Editing an antibody against a nitrate reductase

The target is a nitrate reductase from Tardiphaga robiniae, possibly a single domain of it, and the binder is an antibody Fv with heavy and light chains.

Target sequence: MKPNLFLSPRRTKSGYREAVAWIKAETRSALRLDDDTTVSVSELSCSDPGCPDVETVIAVFRPDRKPQISRVHKTITEVTSTDLSNAIDALRFPAPD

Starting design: VH: DVQLQESGPSLVKPSQTLSLTCSVTGDSVTSGAWSWIRKFPGNRLEYMGYVSYSGNTYYNPSLKSRISITRDTSKNQYYLDLNSVTTEDTATYYCANDRGVYWGQGTLVTVSA VL: DIVLTQSPATLSVTPGNSVSLSCRASQSIVFSLHWYQQKSHESPRLLIKYASKRQSGIPSRFSGSGSGTDFTLSINSVETEDFGMYFCQQMRGRISTFGGGTKLEIK

Predicted starting complex, target first:
């Protein structure tokens, strides 16, 4: 079996919404985030060496903590389970300010 | 290096409260989420609940509010209280970080008259 | 609420042969599926996270695959130290659940 993105999704605009929802849900569950925590998933311009024109940014906003950000050098629909696992591992719970 | 260690009684009588402590070293109990998991005779694992980094608690519905998880950030410990135990609560109890990387050694608690 | 069904319940294997263990979820968990090994008198040891990502320090003969509802743990060329219990765990729900386990024993 060749693991691939999401139950072999067609890479369409509708696949974009499903991928966003998936990344948010997995991030929330893996970090055991409380209900008042916001998770944002977006595509931003990327000029880093070896990065595509657009990258995925995952941001976690806790009410009394510094925001945490992690990046994947892929578009949202191209994010794999390995990519997301690495991105989640890079997100850390900081001590309260 | 993160280490977890369970402590508490190994024998509890029916109808009493089972109380366990997890001592955490090498990390802060406020830096992540911390879980209690038990293994019944016959190798069935049950996730009991967790305390979040902010101190909120989330419990397995099967435990019907018999469960309480608390923490003491000054001692870097978190606790399990399971009320009104029966012989069906006999199990090995584990504390673990929520990502499943660090587990205590487990403590067998027998509920018997 | 999310039920994980592991099969087979017991798997006997001669060292050097390869095996596959199955875990099936009652509803899609996408890839929020983790695999553990537990030997007698030991705590569970995380092998694979997110269906396919090997935890640091785990030998490359262990691999995971699948998504949605069907997941497989593969052990290539089983070694004598590999026998014991294997559990899958879903982390999609707020409260996690475990599969019933597969016992891997040496033939």
């Amino acid at each position: 079996m060749k693991p691939n993105l999401f139950l072999s999704p067609r890479r369409t605009k509708s696949g974009y919404r499903e991928a966003v929802a998936w990344i948010k849900a997995e991030t929330r569950s893996a970090l055991r985030l409380d209900d008042d925590t916001t998770v944002s998933v977006s595509e931003l311009s990327c000029s880093d060496p070896g990065c595509p024109d657009v990258e995925t940014v995952i941001a976690v906003f806790r009410p009394d903590r510094k925001p945490q950000i992690s990046r994947v050098h892929k578009t949202i629909t191209e994010v794999t389970s390995t990519d997301l696992s690495n991105a989640i591992d890079a997100l850390r719970f900081p001590a309260p300010d | 290096d993160v280490q977890l260690q369970e402590s508490g009684p190994s024998l509890v009588k029916p109808s009493q409260t089972l109380s366990l402590t997890c001592s955490v070293t090498g990390d802060s109990v406020t830096s992540g989420a911390w879980s209690w998991i038990r293994k019944f005779p016959g190798n069935r694992l049950e996730y009991m609940g967790y305390v979040s980094y902010s101190g909120n608690t989330y419990y397995n519905p099967s435990l019907k509010s018999r469960i309480s998880i608390t923490r003491d950030t000054s001692k870097n410990q978190y606790y399990l209280d399971l009320n009104s135990v029966t012989t069906e609560d006999t199990a090995t109890y584990y504390c673990a970080n929520d990502r499943g990387v660090y587990w205590g050694q487990g403590t067998l608690v027998t509920v018997s008259a | 609420d999310i039920v994980l069904t592991q099969s087979p319940a017991t798997l006997s294997v001669t060292p050097g042969n390869s095996v596959s263990l199955s875990c099936r979820a009652s509803q899609s968990i996408v890839f929020s599926l983790h695999w553990y090994q537990q030997k007698s008198h030991e705590s569970p040891r995380l092998l694979i996270k997110y269906a396919s990502k090997r935890q640091s320090g785990i030998p490359s003969r262990f691999s995971g695959s699948g998504s949605g509802t069907d997941f497989t743990l593969s052990i290539n060329s089983v070694e004598t130290e590999d026998f014991g219990m294997y559990f899958c765990q879903q982390m999609r729900g707020r409260i996690s659940t475990f599969g019933g386990g597969t016992k891997l024993e040496i033939k």

Numbering is sequential along each chain, with no antibody scheme applied. All structures and outcomes here are model predictions, so experiments could show different effects on binding.

The starting design sits across a loop and neighbouring helices of the target. Heavy CDR-H2 forms hydrogen bonds to the target's loop residue Asp34, while both chains gather around its Arg32. The light chain lies along the helices, with salt bridges to the target's Glu26 and Asp89. Each trial edits the parent, meaning the best design so far.

Trial 1. In CDR-L2, light lysine 53, which hydrogen-bonds to the target's Asn86, changes to glutamine. Compared with the parent, the edit is predicted to preserve affinity. Glutamine bonds to the target's Ser85 instead, so one polar contact seems to replace another. The parent stays.

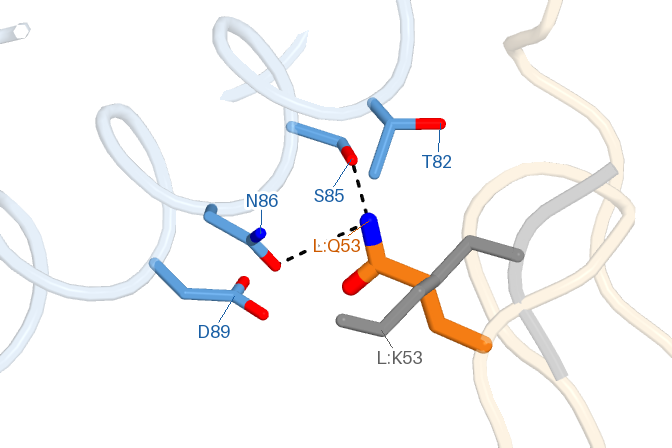
Light lysine 53 to glutamine near target Ser85, Asn86 and Asp89, with the old side chain gray, the new one orange and target residues blue. The close-ups each come from a single predicted structure, whose polar contacts are dashed; only those that persist from model to model count as bonds in the text.

Trial 2. Three edits come together: heavy alanine 33 to isoleucine, heavy asparagine 56 to phenylalanine and light lysine 53 to glutamine. The old residues touch the target's Arg32, Asp34 and Asn86, respectively. With these edits, the modelled complex is far weaker, and they are dropped. No reliable pose emerges. Since the glutamine was tolerated alone, suspicion falls on the two bulkier heavy residues, without separating them.

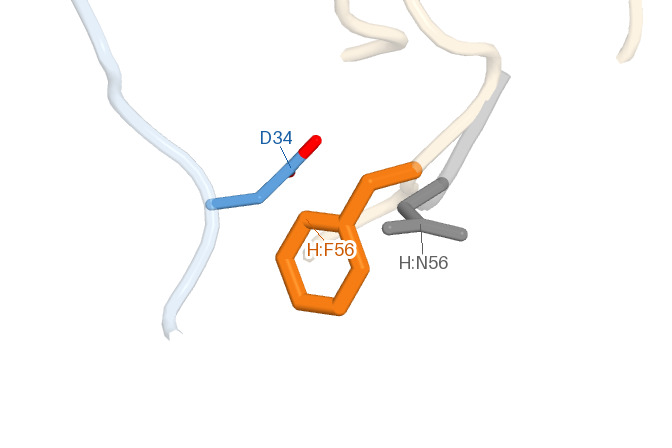
Heavy asparagine 56 to phenylalanine near target Asp34, laid onto the parent's pose.

Trial 3. Heavy serine 52, a CDR-H2 residue hydrogen-bonded to the target's Asp34, changes to leucine. Relative to the parent, the predicted interaction is neither stronger nor weaker. Leucine rests against the target's Arg32 and Asp34, and heavy Tyr53 gains a bond to the Asp34 backbone. These gains may offset the missing hydroxyl. The parent stays.

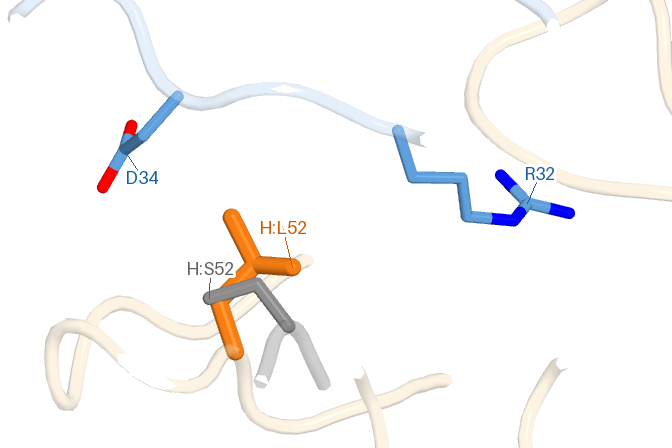
Heavy serine 52 to leucine beside target Arg32 and Asp34.

Trial 4. The edits are heavy serine 31 to valine, heavy tyrosine 53 to phenylalanine and light serine 96 to proline. The heavy serine has no lasting contact, the tyrosine bonds to the target's Thr37 and lies against its Arg62 and Arg65, and the light serine grazes its Arg32. The combination is predicted to reduce affinity and is discarded. Its pose is uncertain, so contacts cannot identify the cause.

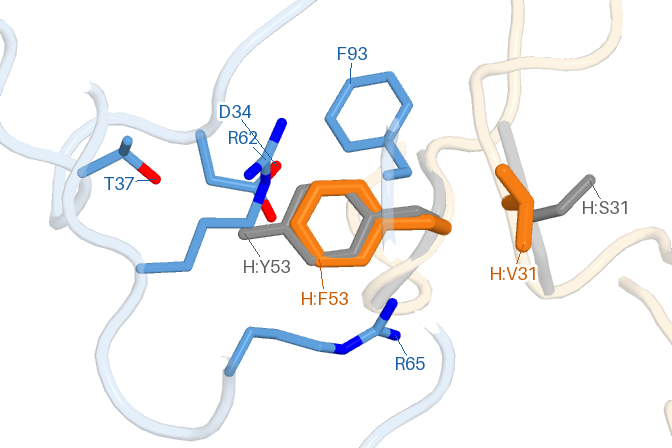
Heavy tyrosine 53 to phenylalanine and serine 31 to valine, laid onto the parent's pose near target Asp34, Thr37, Arg62 and Arg65.

Trial 5. Heavy tyrosine 50, which lies against the target's Arg32 from CDR-H2, changes to arginine. When this edit is introduced, the predicted complex is much weaker, with no dependable pose. An aromatic ring suits an arginine's flat, charged end, whereas a second arginine probably repels it. Tyrosine is kept.

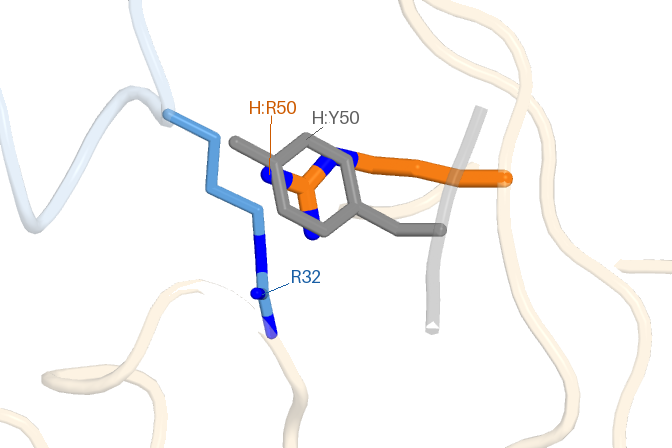
Heavy tyrosine 50 to arginine beside target Arg32.

Trial 6. Heavy serine 54, another hydrogen-bond partner of the target's Asp34, changes to arginine. The computed interaction is about as strong as the parent's. Arginine forms a salt bridge with the target's Asp36, and heavy Tyr47 gains a bond to its Arg32. However, bonds from heavy Tyr53 and light Gly93 disappear, so gains and losses plausibly cancel. The parent stays.

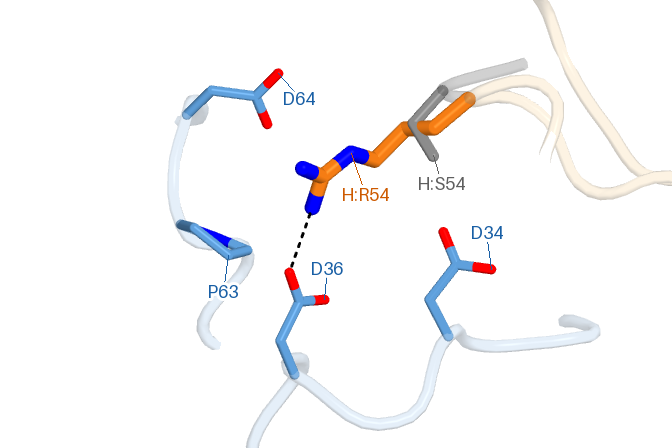
Heavy serine 54 to arginine near target Asp34 and Asp36.

Trial 7. In CDR-H1, heavy alanine 33, whose methyl group touches the target's Arg32, changes to glycine. Compared with the parent, this edit is predicted to enhance affinity. Glycine makes no lasting contact, but the pose shifts. Heavy Tyr47 bonds to the target's Arg32, heavy Tyr53 bonds to its Asp34 backbone and heavy Ser31 reaches its Ala95, while light Ser32 and Gly93 lose hydrogen bonds. Removing the methyl may let the target's loop settle better. This design becomes the parent.

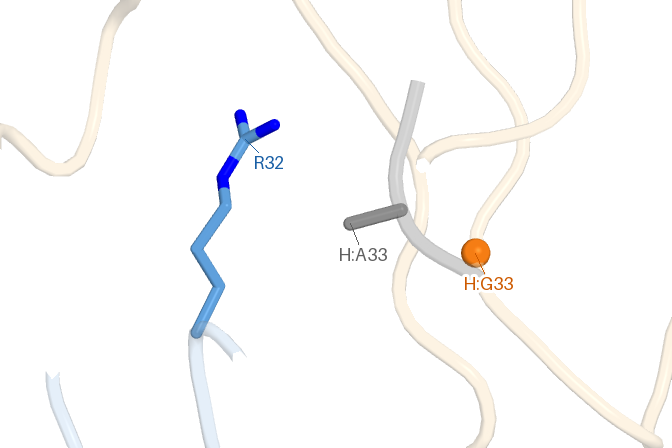
Heavy alanine 33 to glycine beside target Arg32.

Trial 8. Heavy tyrosine 53 changes to lysine. The tyrosine now touches the target's Leu33, Asp34 and Arg62, and bonds to its Thr37 and Asp34 backbone. With lysine, the modelled complex is far weaker and cannot be placed reliably. A positive charge is probably unwelcome near the target's Arg62 and Arg65. The edit is dropped.

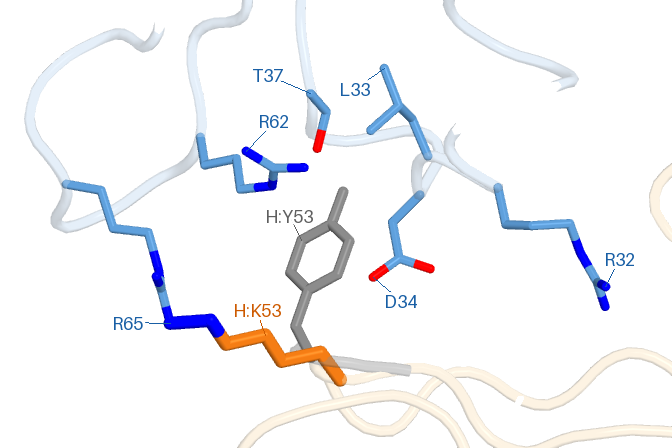
Heavy tyrosine 53 to lysine near target Asp34, Thr37, Arg62 and Arg65.

Trial 9. In CDR-L2, light tyrosine 50, which covers the target's Ser85, Ile88 and Asp89, changes to histidine. Relative to the parent, the edit makes the predicted interaction much weaker. No clear pose results, but the smaller, more polar ring may cover this helix poorly. Tyrosine stays.

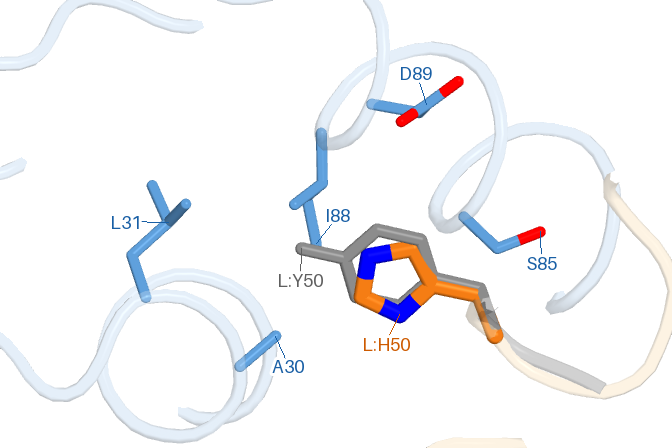
Light tyrosine 50 to histidine, laid onto the parent's pose near target Ser85, Ile88 and Asp89.

Trial 10. This trial combines heavy serine 31 to aspartate, heavy aspartate 98 to glycine and light arginine 92 to tyrosine. The serine contacts the target's Arg62 and Ala95, the aspartate pairs with its Arg32, and the arginine pairs with its Glu26 and bonds through the backbone to its Ser29. The set is predicted to reduce affinity sharply and is discarded. The pose is unresolved. Removing two salt bridges is a plausible cause, though no edit is isolated.

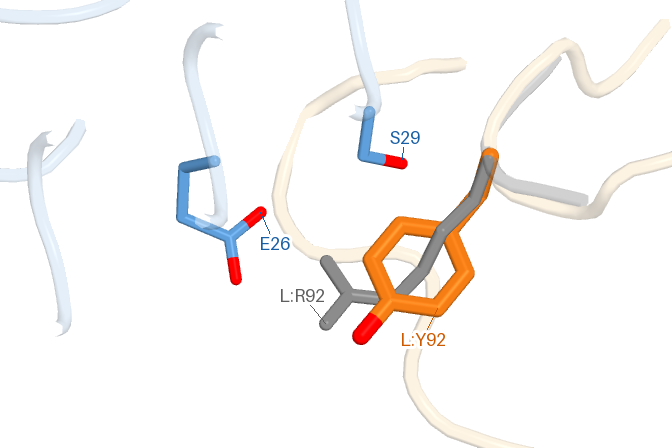
Light arginine 92 to tyrosine, laid onto the parent's pose near target Glu26 and Ser29.

Trial 11. Light glutamine 55, a CDR-L2 residue with no consistent target contact, changes to phenylalanine. When this edit is introduced, the predicted complex is tighter. The new ring meets the target's Phe93, heavy Arg99 settles against its Arg92 and Phe93, and heavy Asp98 gains a backbone bond to that arginine. Burying the target's aromatic ring likely outweighs a few packing contacts lost elsewhere. This design becomes the parent.

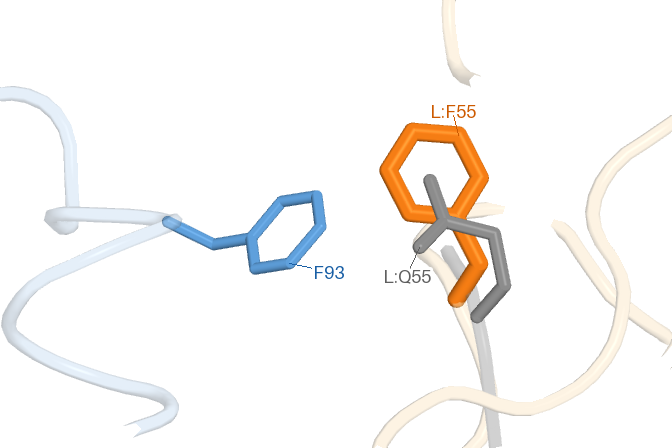
Light glutamine 55 to phenylalanine beside target Phe93.

Trial 12. Heavy asparagine 56, which now hydrogen-bonds to the target's Asp34 as well as touching it, changes to lysine. The computed interaction is weaker than the parent's. Lysine reaches the target's Asp36 for a salt bridge but gives up the Asp34 bond, and light Lys53 and Phe55 lose packing contacts. The new charge pair apparently does not repay those losses. Asparagine stays.

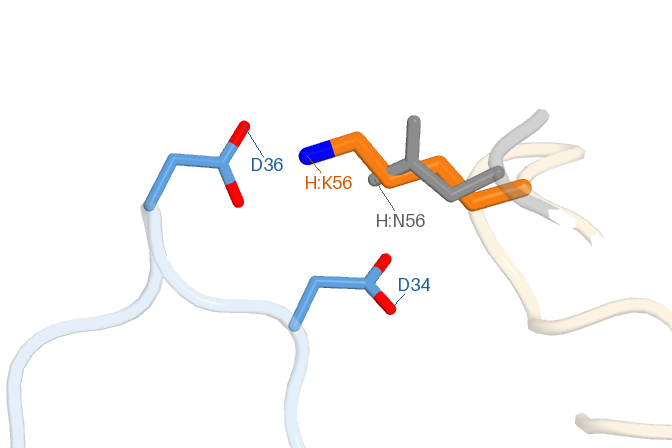
Heavy asparagine 56 to lysine near target Asp34 and Asp36.

Trial 13. The edits are heavy tyrosine 53 to leucine, heavy arginine 99 to threonine and light arginine 92 to lysine. The old residues contact, in turn, the target's Asp34, Thr37 and Arg62, its Arg92 and Phe93, and its Glu26 and Ser29. Together the edits are predicted to preserve affinity. Leucine loses the Thr37 bond but lies against the target's Arg62 and Arg65, while threonine and lysine retain their predecessors' partners, which may explain the tie. The parent stays.

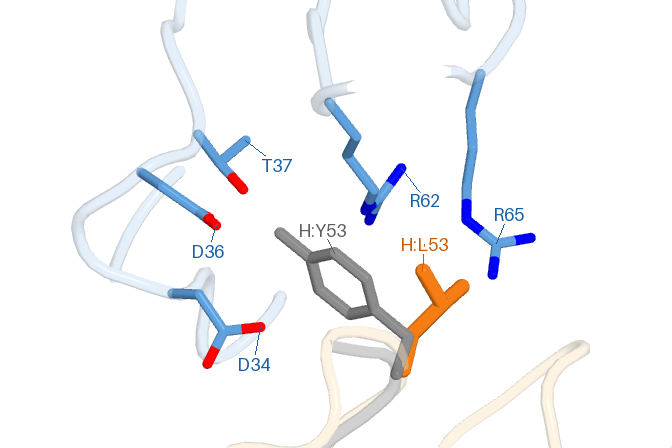
Heavy tyrosine 53 to leucine near target Thr37, Arg62 and Arg65.

Trial 14. In CDR-L1, light phenylalanine 31, seated against the target's Leu84, Ser85 and Ile88, changes to tryptophan. With this edit, the modelled complex is far weaker and lacks a trustworthy pose. The larger double ring may not fit a patch that suits phenylalanine. The edit is dropped.

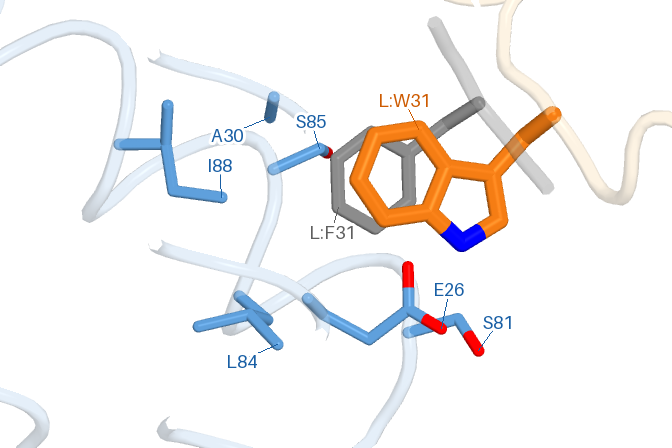
Light phenylalanine 31 to tryptophan near target Leu84, Ser85 and Ile88.

Trial 15. Light phenylalanine 31, on that same patch, changes to aspartate. Relative to the parent, the predicted interaction is much weaker. The antibody adopts a different pose, with the aspartate forming salt bridges to the target's Arg62 and Arg65. A charged group likely cannot replace hydrophobic packing, and together with tryptophan this suggests that both size and chemistry matter. Phenylalanine stays.

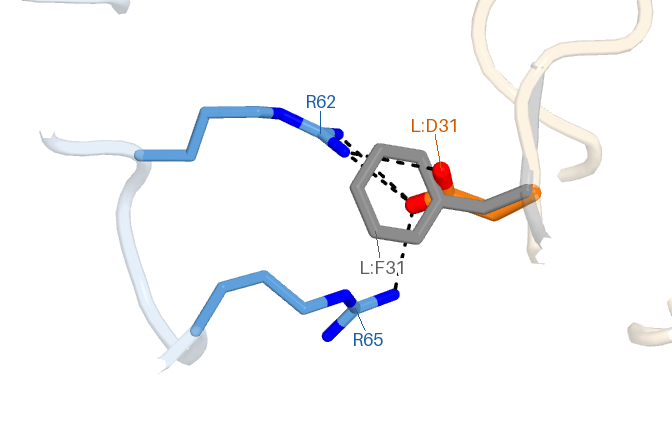
Light phenylalanine 31 to aspartate near target Arg62 and Arg65, with the old binder laid onto the new pose.

Trial 16. This trial combines heavy tyrosine 53 to leucine, light methionine 91 to glutamate and light arginine 92 to lysine. The tyrosine and arginine have the contacts given in trial 13, and the methionine, in CDR-L3, rests against the target's Arg32. The set is predicted to enhance affinity. Glutamate forms salt bridges with the target's Arg32 and Arg92, leucine touches its Arg65, and lysine keeps its Glu26 paired. Heavy Asp98 and Arg99 gain hydrogen bonds, while light Arg94 loses its bridge to the target's Asp35. An acid between two arginines is an attractive explanation, but trial 13 also changed heavy Arg99, so the glutamate's effect is not isolated. All three edits enter the new parent.

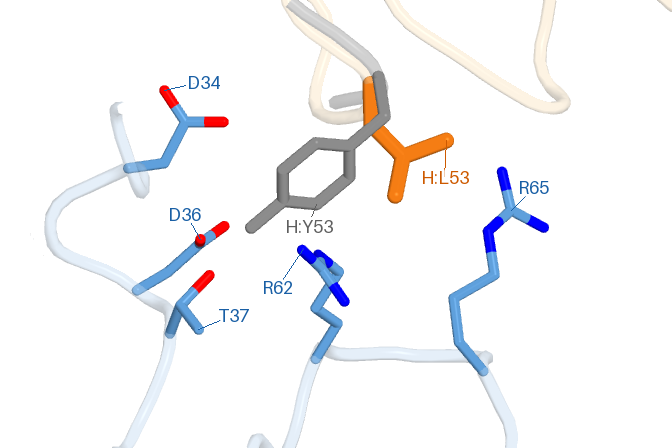
Heavy tyrosine 53 to leucine near target Asp34, Thr37, Arg62 and Arg65.

Trial 17. Heavy tyrosine 58, which hydrogen-bonds from CDR-H2 to the target's Asp34, changes to threonine. When this edit is introduced, the predicted complex is far weaker. Threonine makes no lasting contact, and heavy Asp98, light Lys53 and light Arg94 each lose a hydrogen bond. It has a hydroxyl but probably lacks the reach to hold the target's loop. Tyrosine stays.

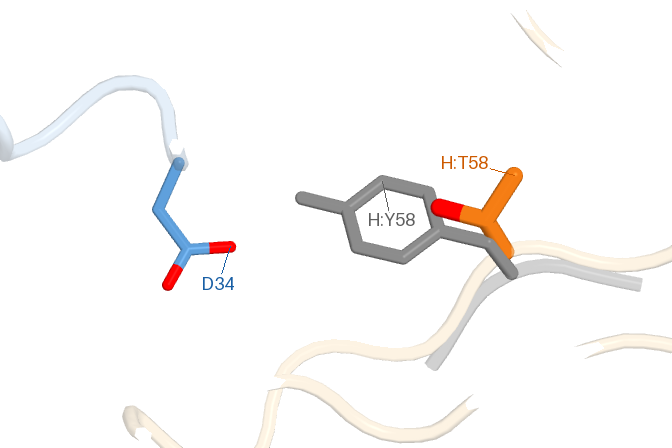
Heavy tyrosine 58 to threonine near target Asp34.

Trial 18. Light lysine 53 changes to arginine. The lysine now bonds to the target's Ser85 and Asn86 and lies against its Asn86 and Asp89. Relative to the parent, the computed interaction is weaker. Arginine loses the Ser85 bond but adds a salt bridge to Asp89, so the contacts do not clearly explain the decline. Lysine stays.

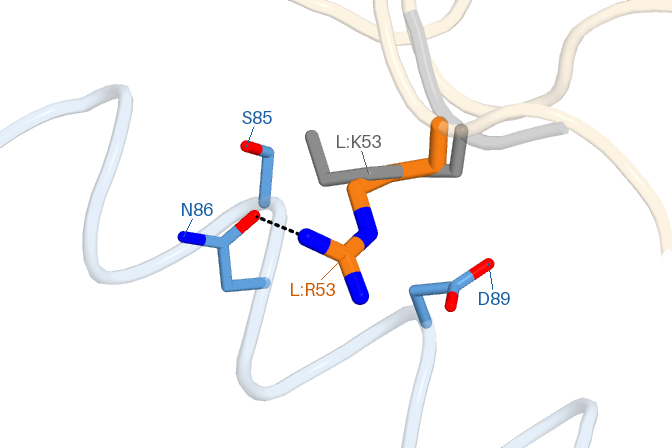
Light lysine 53 to arginine near target Ser85, Asn86 and Asp89.

The best design overall comes from trial 16 and is predicted to bind far better than the start, with a confidently modelled interface. It carries heavy alanine 33 to glycine, heavy tyrosine 53 to leucine, light glutamine 55 to phenylalanine, light methionine 91 to glutamate and light arginine 92 to lysine.

Final design: VH: DVQLQESGPSLVKPSQTLSLTCSVTGDSVTSGGWSWIRKFPGNRLEYMGYVSLSGNTYYNPSLKSRISITRDTSKNQYYLDLNSVTTEDTATYYCANDRGVYWGQGTLVTVSA VL: DIVLTQSPATLSVTPGNSVSLSCRASQSIVFSLHWYQQKSHESPRLLIKYASKRFSGIPSRFSGSGSGTDFTLSINSVETEDFGMYFCQQEKGRISTFGGGTKLEIK

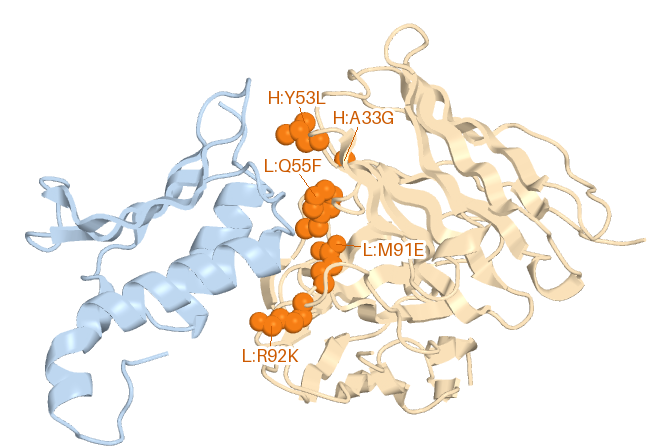
The whole final complex, with the target pale blue, the binder pale orange and side chains that differ from the start as orange spheres.

Around the target's Arg32, the predictions favor an aromatic ring at heavy 50, glycine at heavy 33, and acids at heavy 98 and light 91, although neither acid is tested alone. At its Asp34, they favor neutral hydrogen-bond donors, especially heavy Asn56 and the long reach of heavy Tyr58, with more latitude at heavy 52 and 54. Heavy 53 accepts an uncharged tyrosine or leucine.

On the light chain, they favor Phe31 and Tyr50 against the helix bearing the target's Ile88, Phe55 against its Phe93, and a positive side chain at position 92 facing its Glu26. Light 53 accepts lysine or glutamine.

The predictions disfavor positive charge at heavy 50, 53 and 56, a bulkier or charged residue at light 31, smaller replacements for light Tyr50 and heavy Tyr58, and arginine at light 53. They also disfavor giving up an established hydrogen bond or hydrophobic contact simply to add a salt bridge.